A binder for this site on HigB, an endoribonuclease from Cyanophyceae, had to meet a largely helical surface where hydrophobic side chains lay among both basic and acidic ones. Covering nonpolar groups is generally favorable, but stripping water from neighboring charges is costly unless they find new partners.

Target sequence: MIQTFKSKALQNLFRENFNKGVPANLEKKIRIRLEVIDSALIVDDIRLPGYDLHELKGDRKGTWSIKVSGTWRITFKFEDGDAYDVNLEDYH

Starting minibinder, 83 residues: SPEARRALVELLRRETGDSERGIQQLADVLAPSLPELVAASGGDPEEVTRAMIEEVREKLRKSGAPAVFVAADILSRADEAAQ

Folding the sequences together gives this model.
């Protein structure tokens, strides 16, 4: 289950069903990706087509990334079926 | 639309035999995307909807996976096909 968010926008979207600060064209894709993350028991459950699931390197080791669309990513930490620090990032 | 979502829920309930929670999860994910899937296919809305529900039914039967993963897989494959 998702325990914590780093992004207030994602927290509002997922917890309150309210979009403030999430790009409108990405909203549907982001909502479903958050549901997938929330439902995952192991991180490999999140390895869906086009998600490009991978662990970040260096100082961000222990953080996972999935693709939303274009340069947009959702990042999170994952431990024992729980997700933490769920964030929305734009990788220009 | 609320009407389109209700119609999809009834079809999913009838065709998949999933739990009510699973049916609501499928509808929450699929209903917002269904108009775009129909438009992209250029096909008859009823036939596109029926084909999608059959794919949901088969993936639930074969995998035993939670409904949200089945829906996410279908939409992700559709997005890749449109690229």
């Amino acid at each position: 289950m998702i325990q914590t968010f780093k992004s207030k926008a994602l927290q509002n979207l997922f917890r309150e069903n309210f979009n403030k600060g999430v790009p409108a064209n990405l909203e549907k894709k982001i909502r479903i990706r958050l549901e997938v993350i929330d439902s995952a028991l192991i991180v490999d459950d999140i390895r869906l087509p086009g998600y490009d699931l991978h662990e970040l390197k260096g100082d961000r080791k222990g953080t996972w990334s999935i693709k939303v669309s274009g340069t947009w990513r959702i990042t999170f930490k994952f431990e024992d079926g729980d997700a933490y620090d769920v964030n929305l990032e734009d990788y220009h | 639309s609320p009407e389109a979502r209700r119609a999809l829920v009834e079809l999913l309930r009838r065709e998949t035999g999933d739990s009510e929670r699973g049916i609501q999860q499928l509808a929450d994910v699929l209903a917002p995307s269904l108009p775009e899937l129909v438009a992209a296919s250029g096909g008859d809305p009823e036939e596109v909807t029926r084909a999608m529900i059959e794919e949901v039914r088969e993936k639930l039967r074969k995998s035993g996976a939670p409904a949200v993963f089945v829906a996410a897989d279908i939409l992700s494959r559709a997005d890749e096909a449109a690229q």

Every structure and binding effect described here was computed rather than measured. Each trial made its swaps together on the template, meaning the best-ranked design up to that point. Swaps and helix numbers always refer to the binder.

Trial 1 paired R77W and D79K in helix 4, where Arg77 had rested on target Pro49 and Asp79 had formed a salt bridge with target Lys29. In a word, the prediction was worse, and by a wide margin. The variant had no reliable placement on HigB, so its contacts were unknown, though the new lysine may have repelled target Lys29.

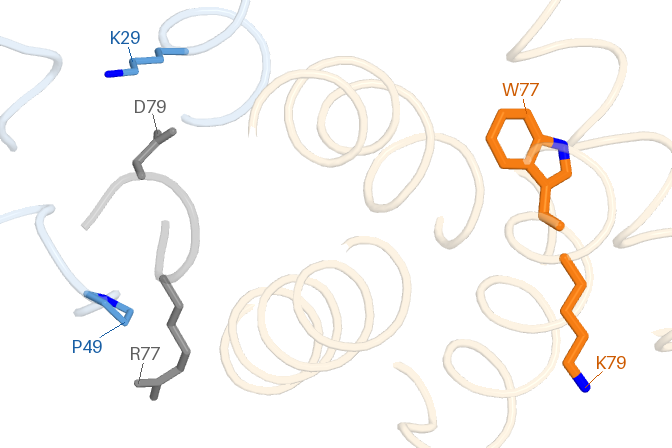
D79K and R77W near target Lys29 and Pro49, with old side chains in gray, new ones in orange and target residues in blue. These views use one predicted model apiece and draw its polar contacts as dashes; the text goes by what most predictions agree on, which may be fewer bonds.

Trial 2 made D73E and D79A, replacing aspartates that had met target Pro49 and Lys29, respectively. The thing to know about this pair is that it greatly weakened the predicted interaction. No dependable complex emerged, possibly because alanine could not keep the salt bridge.

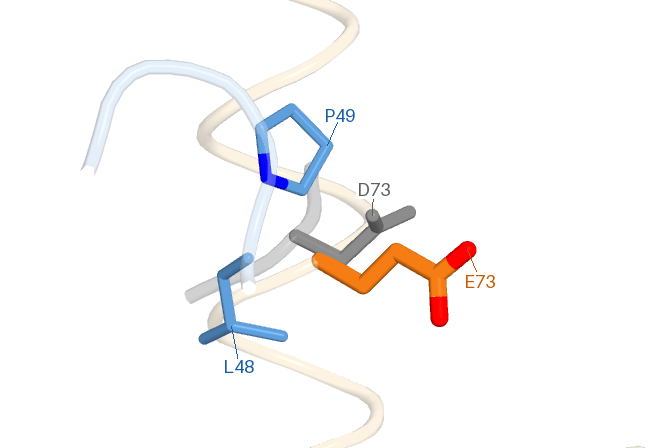
D73E beside target Leu48 and Pro49.

Trial 3 combined E36I in helix 2 with F69Y and A72L in helix 4. Glu36 had paired with target Lys28, Phe69 had covered target Val36, Ser39, Ala40 and Asp45, and Ala72 had touched target Ile32. With these swaps applied, predicted binding went down sharply. The binder's position became uncertain, and either the lost charge or the added bulk could have been responsible.

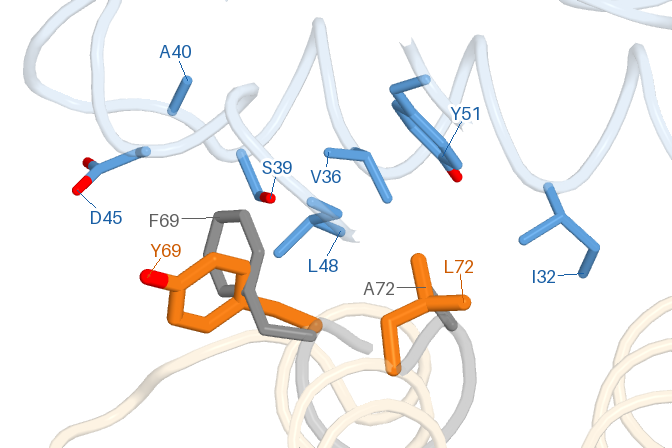
F69Y and A72L near target Ile32, Val36, Ser39 and Asp45.

Trial 4 introduced P32K, R77A and D79N. Pro32 in helix 2 had leaned on target Lys28 and made a backbone hydrogen bond to it, while Arg77 and Asp79 had met target Pro49 and Lys29. Summed up briefly, the computed result was much worse. The complex was unresolved, but a lysine placed beside target Lys28 plausibly added repulsion.

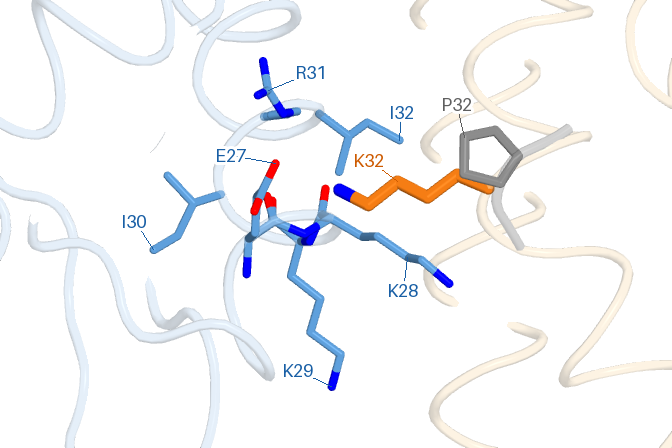
P32K beside the target stretch from Glu27 to Ile32.

Trial 5 made E36T, A71W and D79Q. Glu36 and Asp79 had bridged to target Lys28 and Lys29, whereas Ala71 in helix 4 had no regular partner. The main point was a far weaker modelled interaction. No clear docking remained, perhaps because both lysines lost their countercharges.

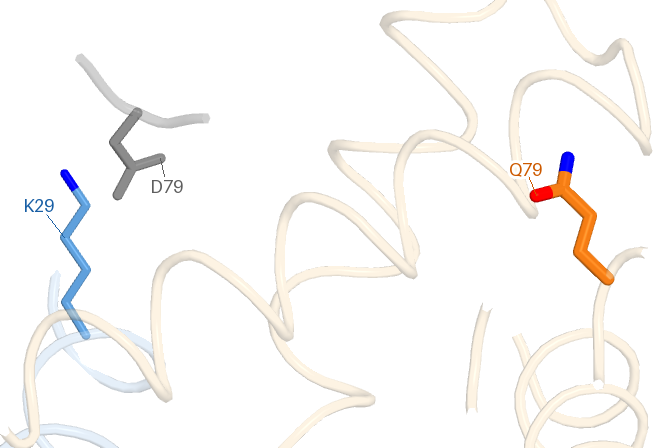
D79Q next to target Lys29.

Trial 6 combined V29N, F69L and E80S. Val29 in helix 2 had contacted target Ile32, and Phe69 the patch around target Val36. Glu80 in helix 4 had touched target Pro49 and hydrogen-bonded to the backbone of target Gly50. Once these swaps were made, expected binding fell steeply. The geometry was uncertain, though polar asparagine may have been a poor neighbor for isoleucine.

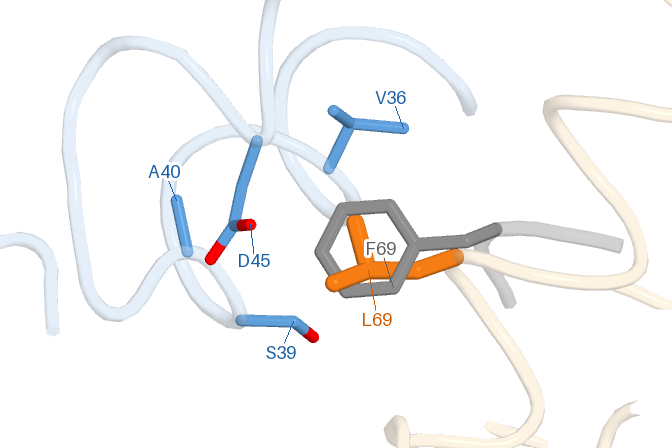
F69L near target Val36, Ser39, Ala40 and Asp45.

Trial 7 applied F69W and E80D to the residues that had met the target's Val36 patch and Pro49 loop. The short verdict on predicted binding was far worse. There was no trustworthy structure to show whether the larger ring or the shorter acid mattered.

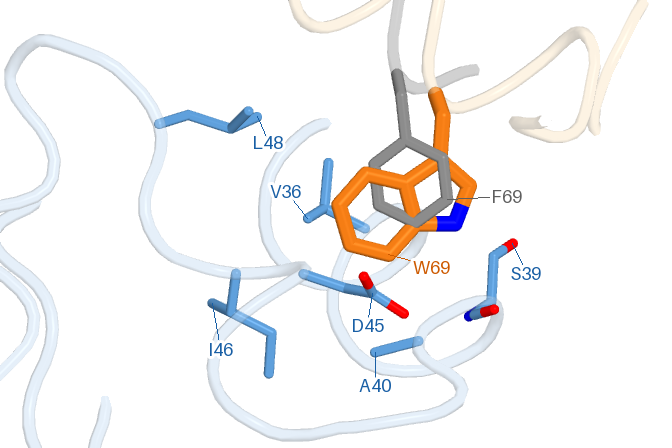
F69W among target Val36, Ser39, Asp45 and Ile46.

Trial 8 made A72V, R77V and E80D, where Ala72 had faced target Ile32 and the other two had lain against target Pro49. What mattered was that the computed interaction weakened severely. The binder found no settled position, and the branched valines, which favor helices less, may have destabilized helix 4.

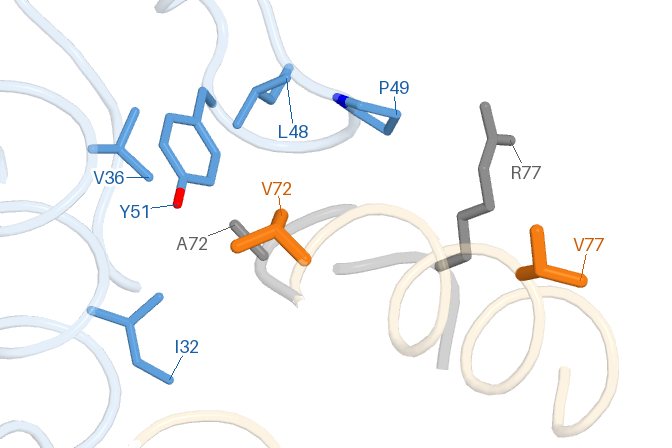
A72V and R77V near target Ile32, Val36 and Pro49.

Trial 9 enlarged adjacent alanines with A71I and A72L. Only Ala72 had held a steady contact, with target Ile32. With the pair in place, predicted binding dropped a long way. Crowding was a possible cause, but the complex was too uncertain to confirm it.

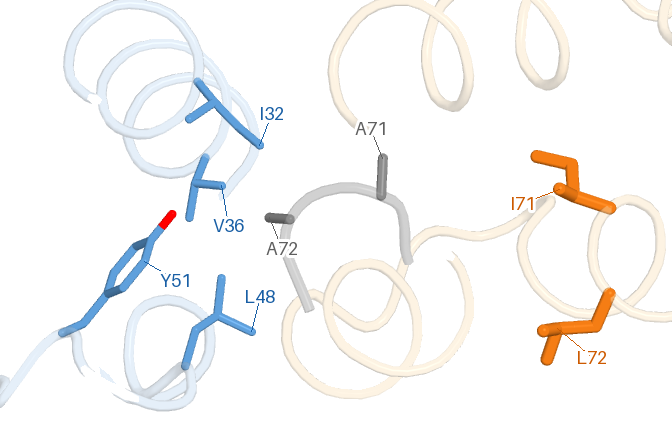
A71I and A72L near target Ile32, Val36, Leu48 and Tyr51.

Trial 10 brought together F69E and D79A, at positions that had engaged the target's Val36 patch and Lys29. Put simply, the prediction was much worse. No credible arrangement was found. The swaps removed an acid from beside a lysine and put one near target Asp45, and either could have hurt.

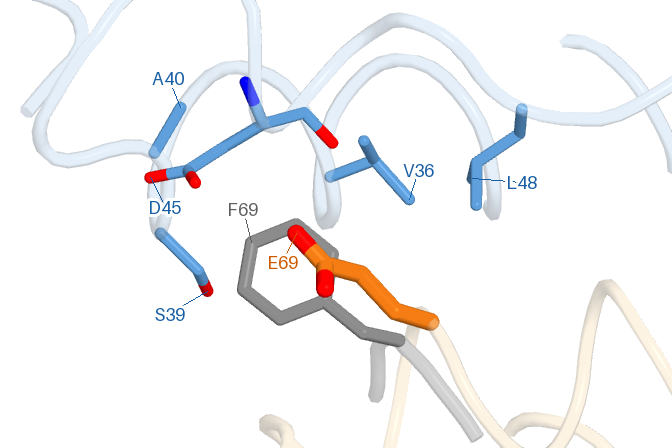
F69E near target Val36, Ser39 and Asp45.

Trial 11 made V29A, A71P and R77K. Val29 had touched target Ile32, Arg77 had touched target Pro49, and Ala71 had lacked a lasting contact. The takeaway was a greatly weakened interaction in the model. The binding mode was undefined, possibly because proline disrupted the backbone hydrogen bonds of helix 4.

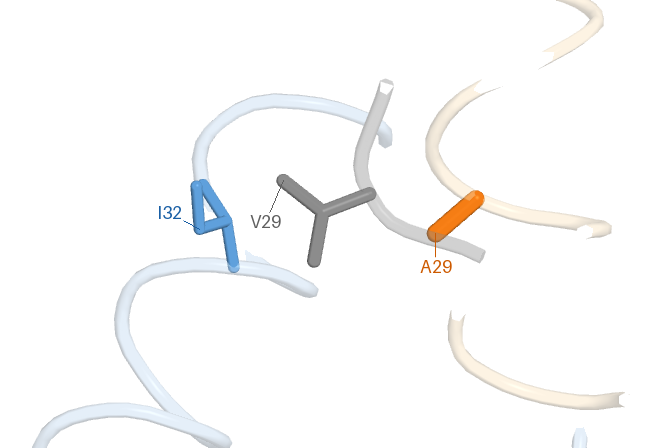
V29A beside target Ile32.

Trial 12 placed V68L, L75W and S76L in helix 4. Val68 had sat against target Glu35, Leu75 had grazed target Ile32, and Ser76 had hydrogen-bonded to the backbone of target Pro49. After these swaps, computed binding went down heavily. No firm placement emerged, and extra bulk or the missing hydroxyl might have been the reason. The starting design was still the template.

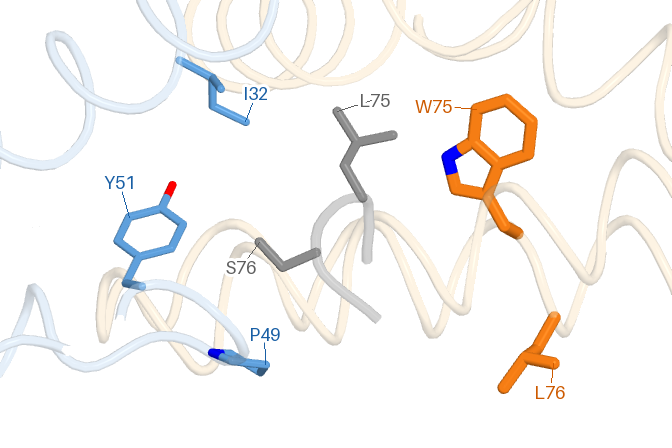
S76L and L75W near target Ile32, Pro49 and Tyr51.

Trial 13 placed Q25F and P32D in helix 2. Gln25 had no consistent target partner, and Pro32 had rested on target Lys28. In a word, the prediction was better, and by a wide margin, so this variant became the template. Phe25 lay against target Arg31 and Ile32, while Asp32 formed a salt bridge with target Lys28. Binder Val29 shifted from target Ile32 to Lys28, and binder Val68 picked up target Val36. Added nonpolar cover and charge pairing may both have helped, but neither swap was tested alone.

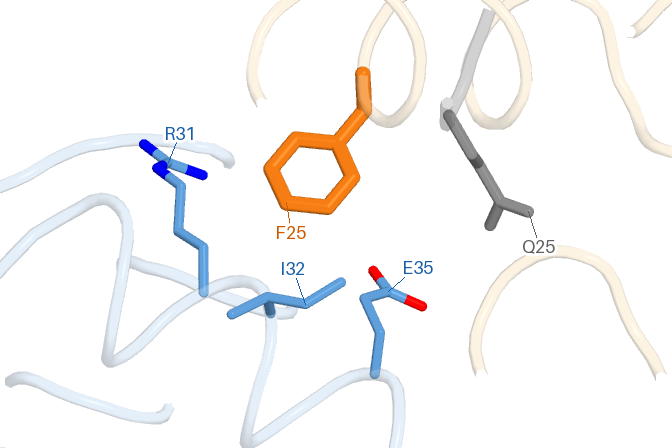
Q25F beside target Arg31, Ile32 and Glu35.

Trial 14 made G22K, D73E and D79E. Gly22 in helix 2 had no steady contact, and in this template Asp73 and Asp79 only brushed target Pro49 and Lys29. The thing to know about this set is that it strengthened the predicted interaction, and all three swaps were carried forward. Lys22 paired with target Glu35, Glu79 bridged to target Lys29 and Arg33, and binder Ala72 regained its contact with target Ile32. Glu73 had no regular partner, so the new charge pairs, helped by glutamate's longer reach at position 79, were the likelier explanation.

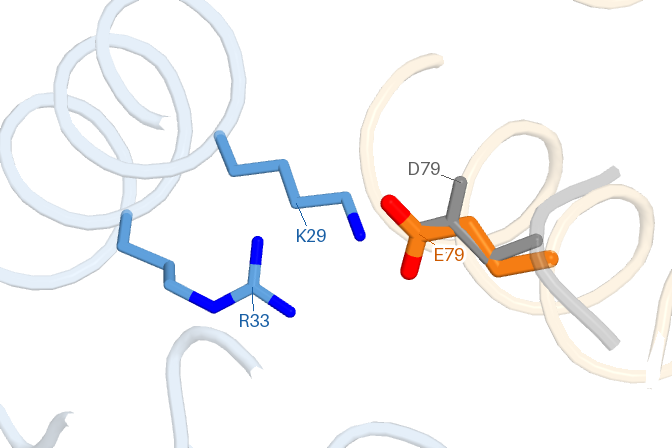
D79E next to target Lys29 and Arg33.

Trial 15 combined R21E, F25Q and V68G. Arg21 in helix 2 had rested on target Asn17, Phe25 on target Arg31 and Ile32, and Val68 on target Glu35 and Val36. With these swaps applied, predicted binding fell sharply, and the template was kept. Gln25 hydrogen-bonded to target Arg31 but did not cover Ile32, which binder Ala72 also lost. Glu21 and Gly68 made only glancing contact. Thinner hydrophobic packing probably outweighed the contacts gained elsewhere, such as binder Pro66 against target Ser39.

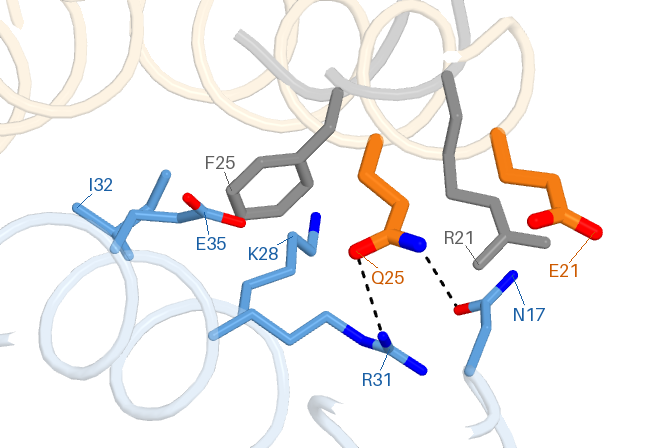
F25Q and R21E near target Asn17, Arg31 and Ile32.

Trial 16 made K22R, F25V and F69V. Lys22 had paired with target Glu35, Phe25 had covered target Arg31 and Ile32, and Phe69 had touched target Val36, Ser39 and Asp45. The one-word summary of predicted binding was better, and the swaps were kept. Arg22 bridged to target Glu35 and Asp38 and touched Ser39, Val25 met target Arg31 and Glu35, and Val69 made no steady contact. Binder Arg21 gained target Phe14 and Asp38, and binder Asp28 paired with target Arg31, while binder Ser76 lost its hydrogen bond to target Pro49. Arginine's broad charged group can span neighboring acids, and the richer network on helix 2 may have offset the losses on helix 4.

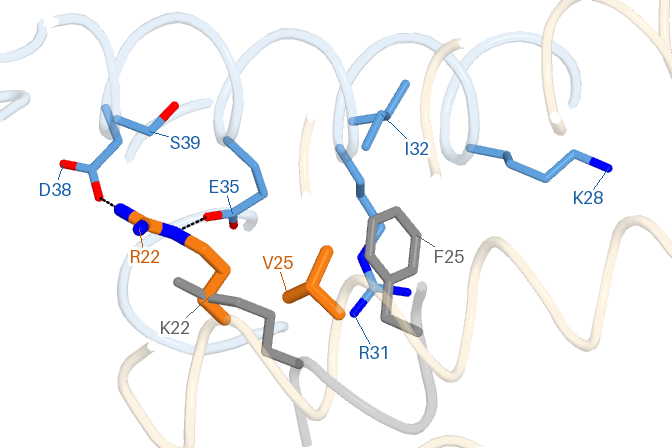
F25V and K22R near target Arg31, Glu35, Asp38 and Ser39.

The best design came from trial 16 and ranked far above the start in predicted binding. It carried G22R, Q25V, P32D, F69V, D73E and D79E, and its interface was modelled with confidence.

Final sequence: SPEARRALVELLRRETGDSERRIQVLADVLADSLPELVAASGGDPEEVTRAMIEEVREKLRKSGAPAVVVAAEILSRAEEAAQ

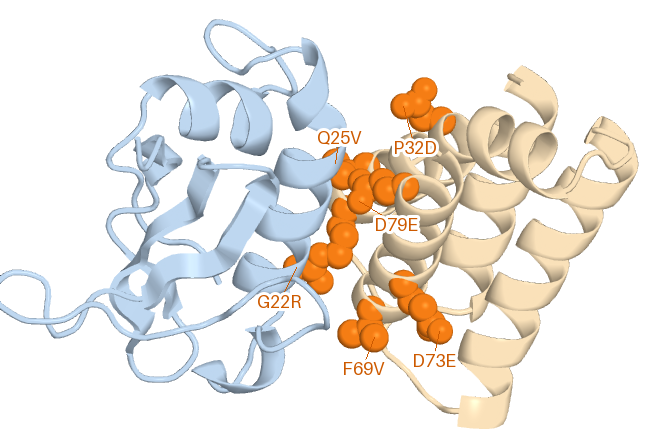
The whole final complex, with the target in pale blue, the binder in pale orange and side chains that differ from the start as orange spheres.

Overall, the predictions favored a helix 2 whose charges complemented HigB's. That meant arginines at binder positions 21 and 22 for target Glu35 and Asp38, an acid at 28 for target Arg31, and an acid at 36 for target Lys28. Acids at binder positions 32 and 79 also accompanied gains, although in the final model they lay against target Lys28 and Lys29 without salt bridges. Moderately sized nonpolar side chains, binder Val25, Val29, Val68 and Leu75, covered the target helix from Lys28 to Val36, and a ring at binder position 69 was dispensable in that setting.

The predictions disfavored variants that removed the acid at binder position 36 or 79, enlarged Ala71 or Ala72, put proline inside helix 4, or gave up the valine at 29 or 68. Those swaps always came with others, so the cautions apply most firmly to the combinations tried.